Modelled substitutions in a 70-residue minibinder against a bacterial DUF7689 domain-containing protein

The target was the DUF7689 domain-containing protein, from Bacteria.
Target sequence: MKDRFEKEVVSILPESIKIVELPPGEKHQYNCFAYALDLHDDIEPFKDGFVYSSFVKYLLDKNELEKISEMPQKGDIVLYWNGNDLKHAGKVIDGDIVISKWSGGPLLEHSLLHVPVEYGDRIEYYRILSVSKIKQTLEQHKELNQP
Starting binder sequence: MKNLTKEERRKFAHVLEGVLIALETPDLQEAIDKVKAVAERHRKSPYYDEEHMKRLERLIKILEREKAAQ

Structure prediction before any mutation:
Amino acid sequence: MKDRFEKEVVSILPESIKIVELPPGEKHQYNCFAYALDLHDDIEPFKDGFVYSSFVKYLLDKNELEKISEMPQKGDIVLYWNGNDLKHAGKVIDGDIVISKWSGGPLLEHSLLHVPVEYGDRIEYYRILSVSKIKQTLEQHKELNQP
Amino acid sequence: MKNLTKEERRKFAHVLEGVLIALETPDLQEAIDKVKAVAERHRKSPYYDEEHMKRLERLIKILEREKAAQ
Repeated sequence: MKDRFEKEVVSILPESIKIVELPPGEKHQYNCFAYALDLHDDIEPFKDGFVYSSFVKYLLDKNELEKISEMPQKGDIVLYWNGNDLKHAGKVIDGDIVISKWSGGPLLEHSLLHVPVEYGDRIEYYRILSVSKIKQTLEQHKELNQP
Repeated sequence: MKNLTKEERRKFAHVLEGVLIALETPDLQEAIDKVKAVAERHRKSPYYDEEHMKRLERLIKILEREKAAQ
């Protein structure tokens, strides 16, 4: 029933936006930042809740993600900024094609700017240096992961 | 694979907003009310497009059916 509803809602979108994966059950939900940081694949990815933009900004401030100035590669993180607000994230799969989690909904494949306007149009690319380090940082500094 | 221009993105802006609301709003009546507001903003917009209005209206019907079935 939920899968049918999600598919019907997504069918409203342009045909170029494709479902990669339907959302998991509520207990196993993840958001765009958790997906982009490869934290959704951990044994307990949501033990401490969703990954919020405040934590991502902390990682950027501490240079725990490598900024990519040109030519992103498959698997690189794309961040979407609306002014100073970090609004969305995804993963590059091919050129300007991105996979990203839209809220608590499905994982979608779409072109870079084929996203809601509120996500902004200022794009930055980053590369994960160490997923285990990011997880360690999150566990040690849970207070940094706030809405 | 096709990249969208800023103008092409604006064409679908209200449709994308409506879909995001439907995906992120767990209370179906709240989602319905918000998507109807998006449809009204689209109707009054200089970027009005009849096909996009039909997509928003279909989205509202999907939400109403889901609410009725709960």
Every structure and every verdict on binding reported here was computed, not measured, and whether any of these designs really binds is unknown.

Each candidate carried one substitution on the reference, meaning the best design so far, which at the outset was the starting binder. The first was p.Leu28Val, in the binder's second helix. Leu28 sat at the margin of the interface, making only marginal contact with target Phe5. The substitution was predicted to be harmless, and the reference stayed as it was. Val28 had no lasting contact with the target. The shorter side chain probably cost little because Leu28 had contributed little.

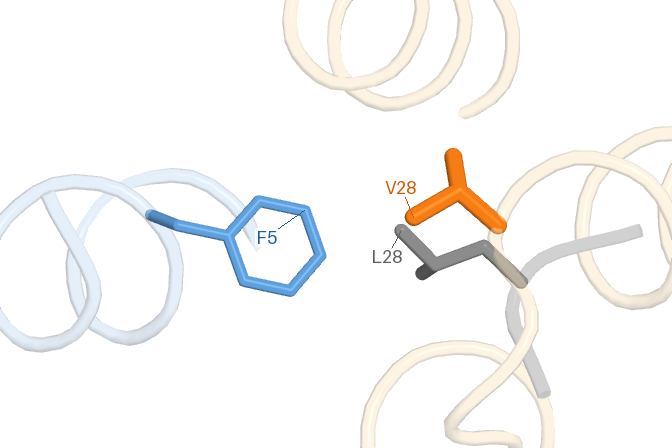
Close-up of p.Leu28Val beside target Phe5, with the old side chain in gray, the new one in orange and the target in blue. Each close-up shows one of several predicted models, with close polar atoms joined by dashes; the description keeps to bonds found in a majority of the models.

The next candidate, p.Glu66Asp, lay in the binder's third helix, where Glu66 rested against the ring of target Phe5. It was predicted to leave binding essentially unchanged, so it was not carried forward. Asp66 still lay against Phe5, and binder Phe12 additionally touched target His114. Aspartate keeps the negative charge and is only slightly shorter, which probably explains why so little changed.

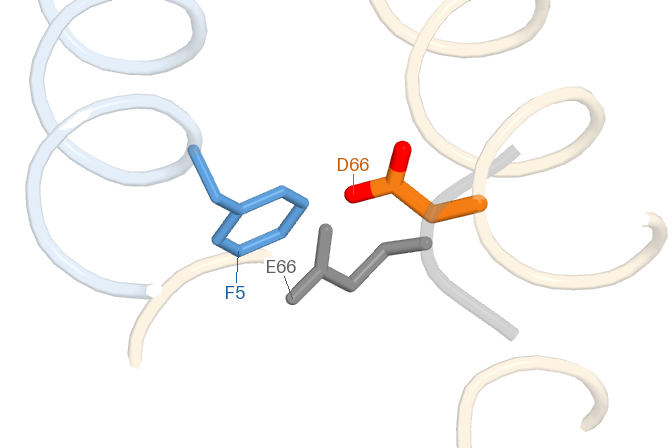
Close-up of p.Glu66Asp and target Phe5.

In p.Leu4Trp, the substitution fell in the loop before the binder's first helix. Leu4 had been in contact with target His114. Here too the prediction was neutral, neither helpful nor harmful, and the reference was kept. Trp4 touched target Pro14 and His114 and formed a hydrogen bond with His114. Nearby, binder Met1 reached target Ser111, the backbone of binder Lys2 hydrogen-bonded to His114, and binder Asn3 met target Leu113. Against this, binder Leu16 lost His114 and Val115, and binder Leu20 lost Pro116. The large aromatic side chain probably gained contacts at the loop at the expense of others along the helix.

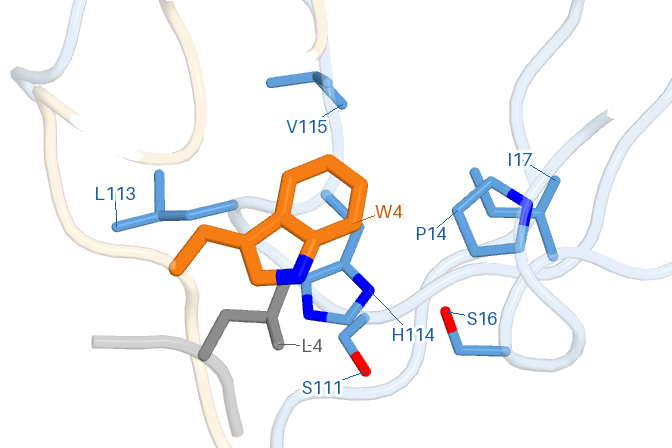
Close-up of p.Leu4Trp with target residues including Pro14, Leu113 and His114.

The candidate p.Leu23Lys changed a residue in the binder's first helix. Leu23 had lain against target Val9, on a helix, and target Trp102 and Pro106, both on strands. The substitution was predicted to impair binding, and the reference stood. Lys23 formed a salt bridge with target Glu6 and kept contact with Val9, but Trp102 and Pro106 were lost. Binder Leu16 also lost His114, and binder Leu20 lost Pro116 and Tyr119. A charged side chain is poorly suited to a largely nonpolar site, and the new salt bridge apparently did not make up for that.

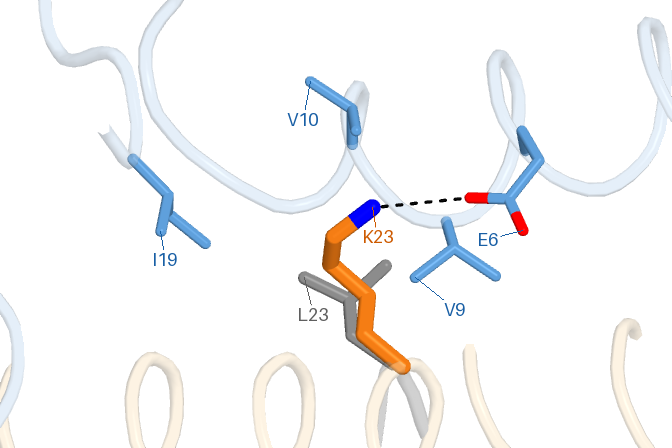
Close-up of p.Leu23Lys with target Glu6, Val9, Val10 and Ile19, the old binder being laid onto the new pose.

The same position was then changed to an aromatic residue, p.Leu23Phe, again starting from Leu23 and its contacts with target Val9, Trp102 and Pro106. This substitution was predicted to improve binding, and it was carried forward, so the reference now held Phe23. The new side chain kept all three partners and added target Val10 and Gly105, while binder Val19 gained contact with Val9. The likely reason is size: the larger nonpolar ring covered more of this nonpolar surface.

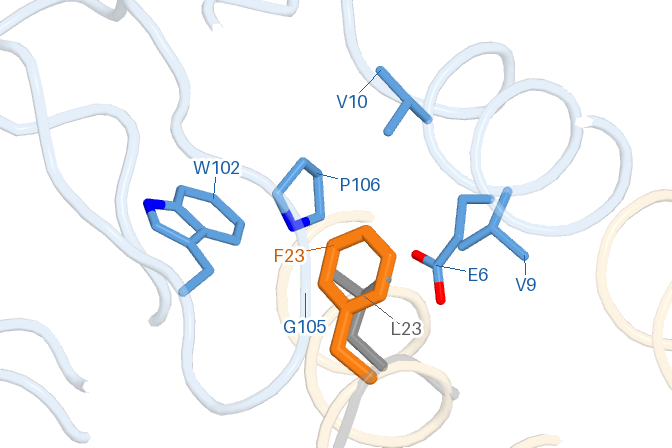
Close-up of p.Leu23Phe with target Glu6, Val9, Val10, Trp102, Gly105 and Pro106.

With Phe23 in place, p.Arg55Ile was tried in the third helix. The side chain of Arg55 had hydrogen-bonded to the target backbone at Ile12 and Leu13, where a target helix gives way to a loop. The substitution was predicted to diminish binding and was not adopted. Ile55 touched target Ile12, but binder Val15 and Ile62 both lost their contacts with that residue. Isoleucine's side chain cannot hydrogen-bond, so the loss of those backbone bonds is the probable cause.

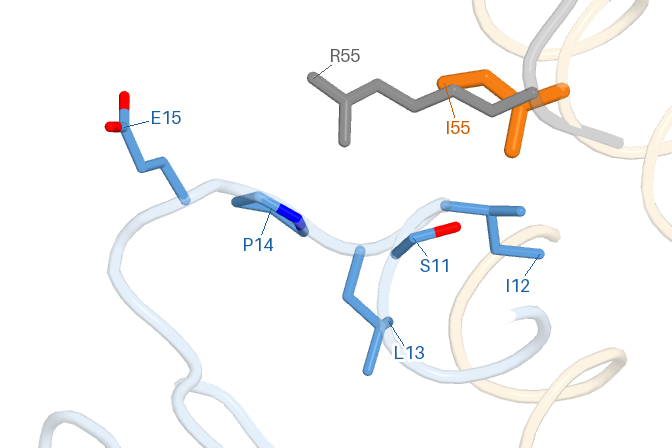
Close-up of p.Arg55Ile with target Ser11, Ile12, Leu13, Pro14 and Glu15.

Position 23 was revisited with p.Phe23Pro. Phe23 was in contact with target Val9, Val10, Trp102, Gly105 and Pro106. The substitution was predicted to be severely harmful, and the reference was retained. The computed complex no longer had a placement that could be trusted, so no new contacts can be described. Proline fits poorly within a helix and is smaller than phenylalanine, and either property could have contributed.

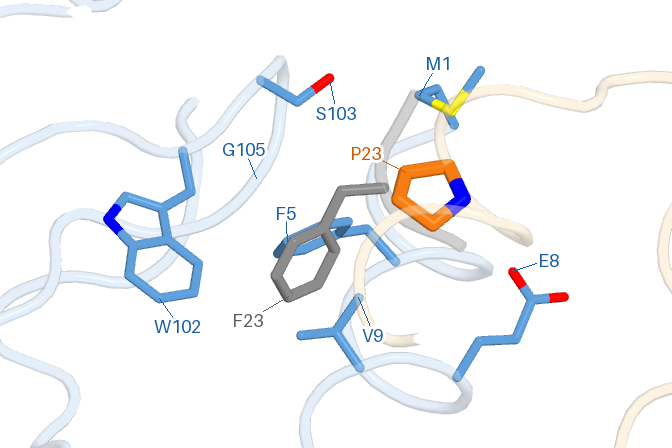
Close-up of p.Phe23Pro with target residues including Phe5, Val9, Trp102 and Gly105.

The candidate p.Leu59Ile altered a third-helix residue that lay against target Val9 and Ile12. It was predicted to impair binding, leaving the reference unchanged. Ile59 kept Ile12 but lost Val9, which binder Ile62 now touched instead. Binder Arg55 gained contact with Ile12 as binder Val15 lost it. Leucine and isoleucine are equal in size and similarly nonpolar, and this reshuffling of contacts does not clearly explain the drop.

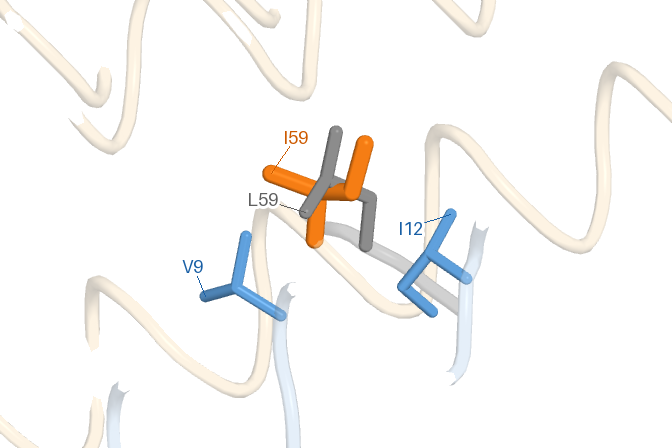
Close-up of p.Leu59Ile with target Val9 and Ile12.

In p.Val19Trp, the substitution lay in the first helix, where Val19 had fitted against target Val9, Ile12 and Leu13. It was predicted to diminish binding greatly and was set aside. The whole binder shifted in the model. Trp19 met target Met1, Arg4, Phe5, Glu8 and Val9, and lost Ile12 and Leu13. Elsewhere, the backbone of binder Lys2 hydrogen-bonded to target His114, binder Leu4 reached Pro14, and binder Arg9 exchanged Leu113 for Pro116, while binder Leu16 lost His114 and Val115. Tryptophan is much bulkier than valine and was probably too large for the original arrangement.

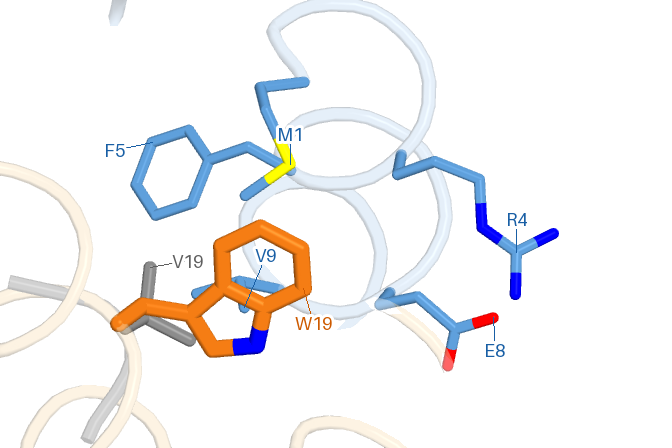
Close-up of p.Val19Trp with target Met1, Arg4, Phe5, Glu8 and Val9, the old binder being laid onto the new pose.

The candidate p.Leu16Val trimmed another first-helix residue. Leu16 had nestled against target His114, Val115 and Pro116. Binding was predicted to be badly impaired, and the reference did not change. The model gave no dependable position for the binder, so its contacts cannot be read. Valine is shorter than leucine, and may have filled this site too poorly.

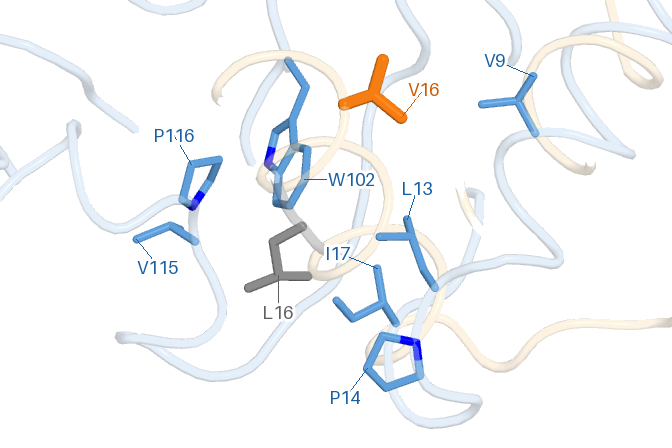
Close-up of p.Leu16Val with target residues including Leu13, Pro14, Val115 and Pro116, the variant being laid onto the earlier design's pose.

Next came p.Ala22Gly, also in the first helix, where Ala22 had only a glancing contact with target Val9. The substitution was predicted to be harmful, and Ala22 was kept. The backbones of binder Gly22 and Thr25 hydrogen-bonded to target Lys2, binder Leu16 reached Trp102, and binder Phe23 reached Phe5. In the third helix, binder Leu59 lost Val9 and Glu66 lost Phe5. Glycine has no side chain and makes a helix more flexible, which may have outweighed the added contacts.

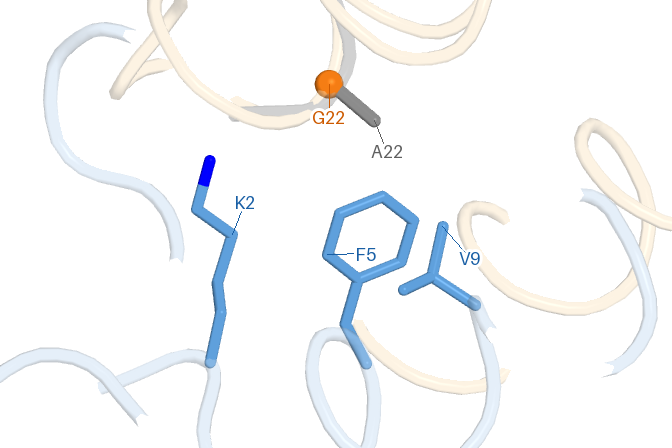
Close-up of p.Ala22Gly with target Lys2, Phe5 and Val9.

In p.Leu59Tyr, the third-helix leucine against target Val9 and Ile12 was replaced by a larger aromatic residue. The prediction was of a large loss in binding, so the reference still carried Leu59. Tyr59 touched the same two target residues, and binder Leu20 exchanged Pro116 for Trp102. These contacts do not account for so large a drop, though the added bulk and the polar hydroxyl may have been unwelcome here.

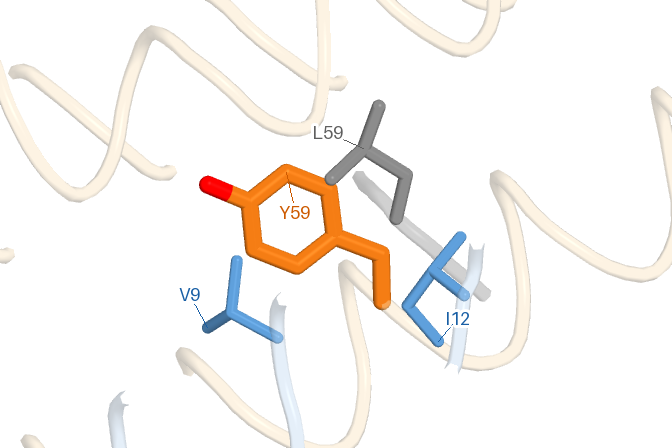
Close-up of p.Leu59Tyr with target Val9 and Ile12.

The same leucine, still touching target Val9 and Ile12, was shortened in p.Leu59Val. This substitution was predicted to be harmless, but it brought no gain and was not carried forward. Val59 kept Ile12 and lost Val9. Binder Arg55 gained contact with Ile12, binder Val15 lost it, and binder Arg9 lost its hydrogen bond to the backbone of Gly120. A smaller nonpolar side chain seems to have been tolerated, although the contacts do not show why valine fared better than isoleucine.

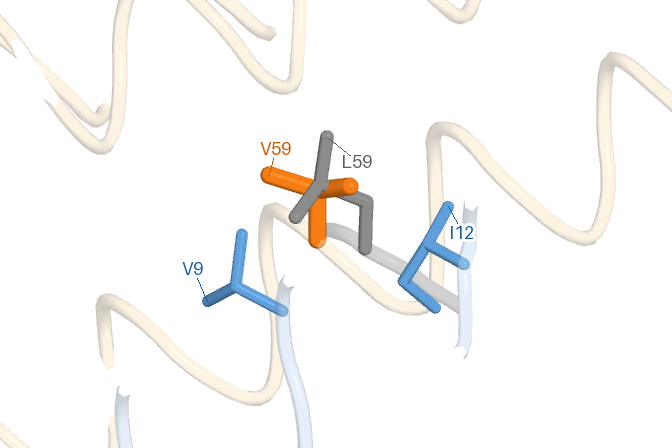
Close-up of p.Leu59Val with target Val9 and Ile12.

The candidate p.Val19Arg put a charged residue where Val19 had met target Val9, Ile12 and Leu13. It was predicted to be gravely harmful, and Val19 remained in the reference. No reliable arrangement of the complex emerged, so there are no contacts to compare. A long, positively charged side chain was probably ill matched to this nonpolar surface.

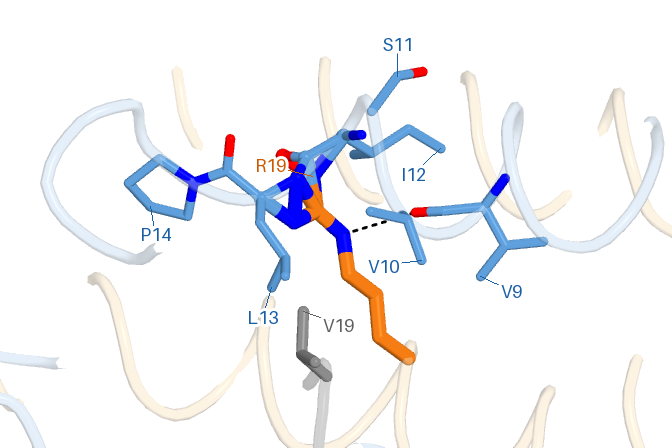
Close-up of p.Val19Arg with target residues including Val9, Ile12, Leu13 and Pro14.

In p.Phe12Asp, the substitution lay near the start of the first helix, where Phe12 had rested on target Pro14. It was predicted to boost binding and was carried forward, giving a reference with both Asp12 and Phe23. Asp12 hydrogen-bonded to target His114. Binder Leu16 gained Pro14 and binder Leu20 gained Trp102, whereas binder Arg9 lost its bond to the Gly120 backbone and binder Val19 lost Val9. Binder Glu24 also came close to target Glu118, a pairing of like charges. The polar partnership with His114 probably suited this spot better than the phenylalanine ring had.

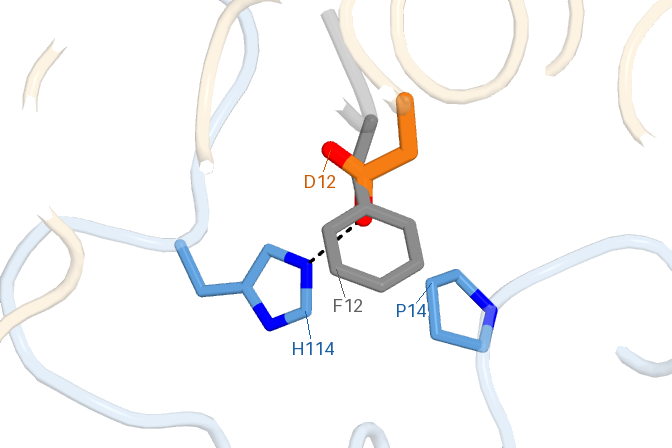
Close-up of p.Phe12Asp with target Pro14 and His114.

The candidate p.Glu24Leu addressed that like-charged pair directly. In the reference, Glu24 touched target Ser103 and sat near Glu118. The substitution was predicted to impair binding, and Glu24 was kept. Leu24 still touched Ser103, and the clash of charges was gone. Since removing a repulsion would be expected to help, the contacts leave this result unexplained.

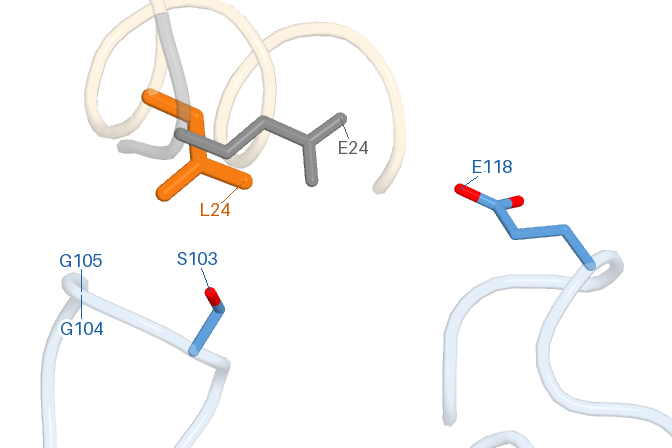
Close-up of p.Glu24Leu with target Ser103, Gly104, Gly105 and Glu118.

Lysine was then tested at position 23 in the newer reference, as p.Phe23Lys. Phe23 was touching target Val9, Val10, Gly105 and Pro106. The substitution was predicted to diminish binding severely, and the reference was left intact. Lys23 formed a salt bridge with target Glu6 and kept Val9 and Pro106, but lost Val10 and Gly105, while binder Leu20 lost Trp102. As with the earlier lysine, one charge pairing probably could not replace a nonpolar side chain.

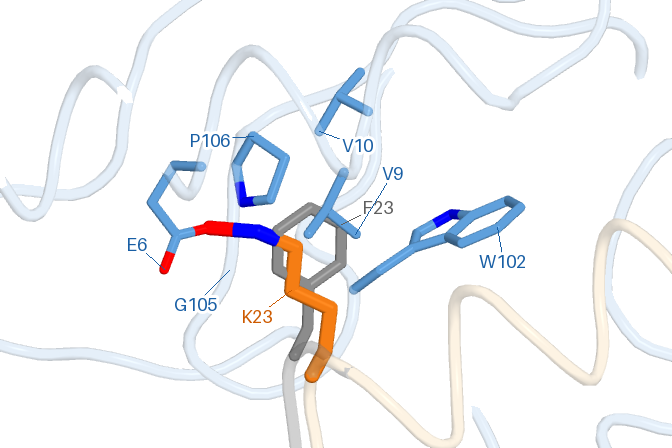
Close-up of p.Phe23Lys with target residues including Glu6, Val9, Gly105 and Pro106.

The best design overall therefore carried p.Leu23Phe and p.Phe12Asp, and was predicted to bind far better than the starting binder.
Best binder sequence: MKNLTKEERRKDAHVLEGVLIAFETPDLQEAIDKVKAVAERHRKSPYYDEEHMKRLERLIKILEREKAAQ

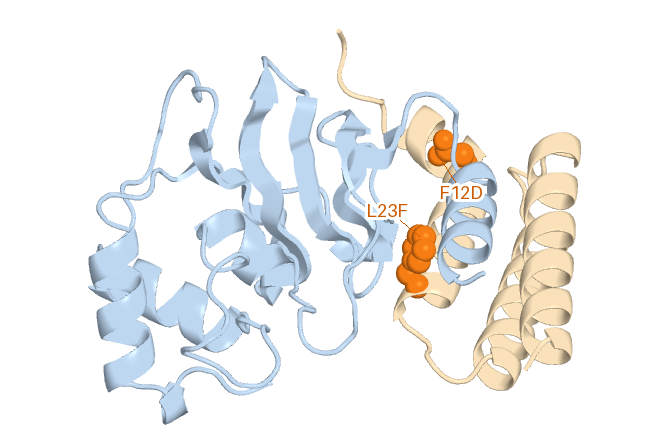
The whole complex of the best design, with the target in pale blue, the binder in pale orange and the side chains that differ from the start as orange spheres.

Taken together, the predictions favor a binder whose first helix presents a nonpolar face to this target. Position 23 matters most clearly: phenylalanine was favored over leucine against target Val9, Val10, Gly105 and Pro106, while lysine was disfavored in both backgrounds and proline was strongly disfavored. Position 19 calls for a compact nonpolar residue such as valine against Ile12 and Leu13, since both tryptophan and arginine were costly. Position 16 favors leucine over the shorter valine beside Pro14, His114, Val115 and Pro116.

Polar groups have their place where the target offers a partner. Aspartate at position 12 was favored beside His114, and arginine at position 55 beside the backbone of Ile12 and Leu13, though each was compared with only one alternative. Position 59 favors leucine or valine. Isoleucine and tyrosine did worse there, for reasons the contacts do not settle. Alanine at position 22 and glutamate at position 24 are best kept, the latter without a clear explanation. Positions 4, 28 and 66 tolerated the single change tried at each, all in the starting design. What to avoid, on these predictions, is charge or excess bulk against the nonpolar helix face, and glycine or proline within the first helix.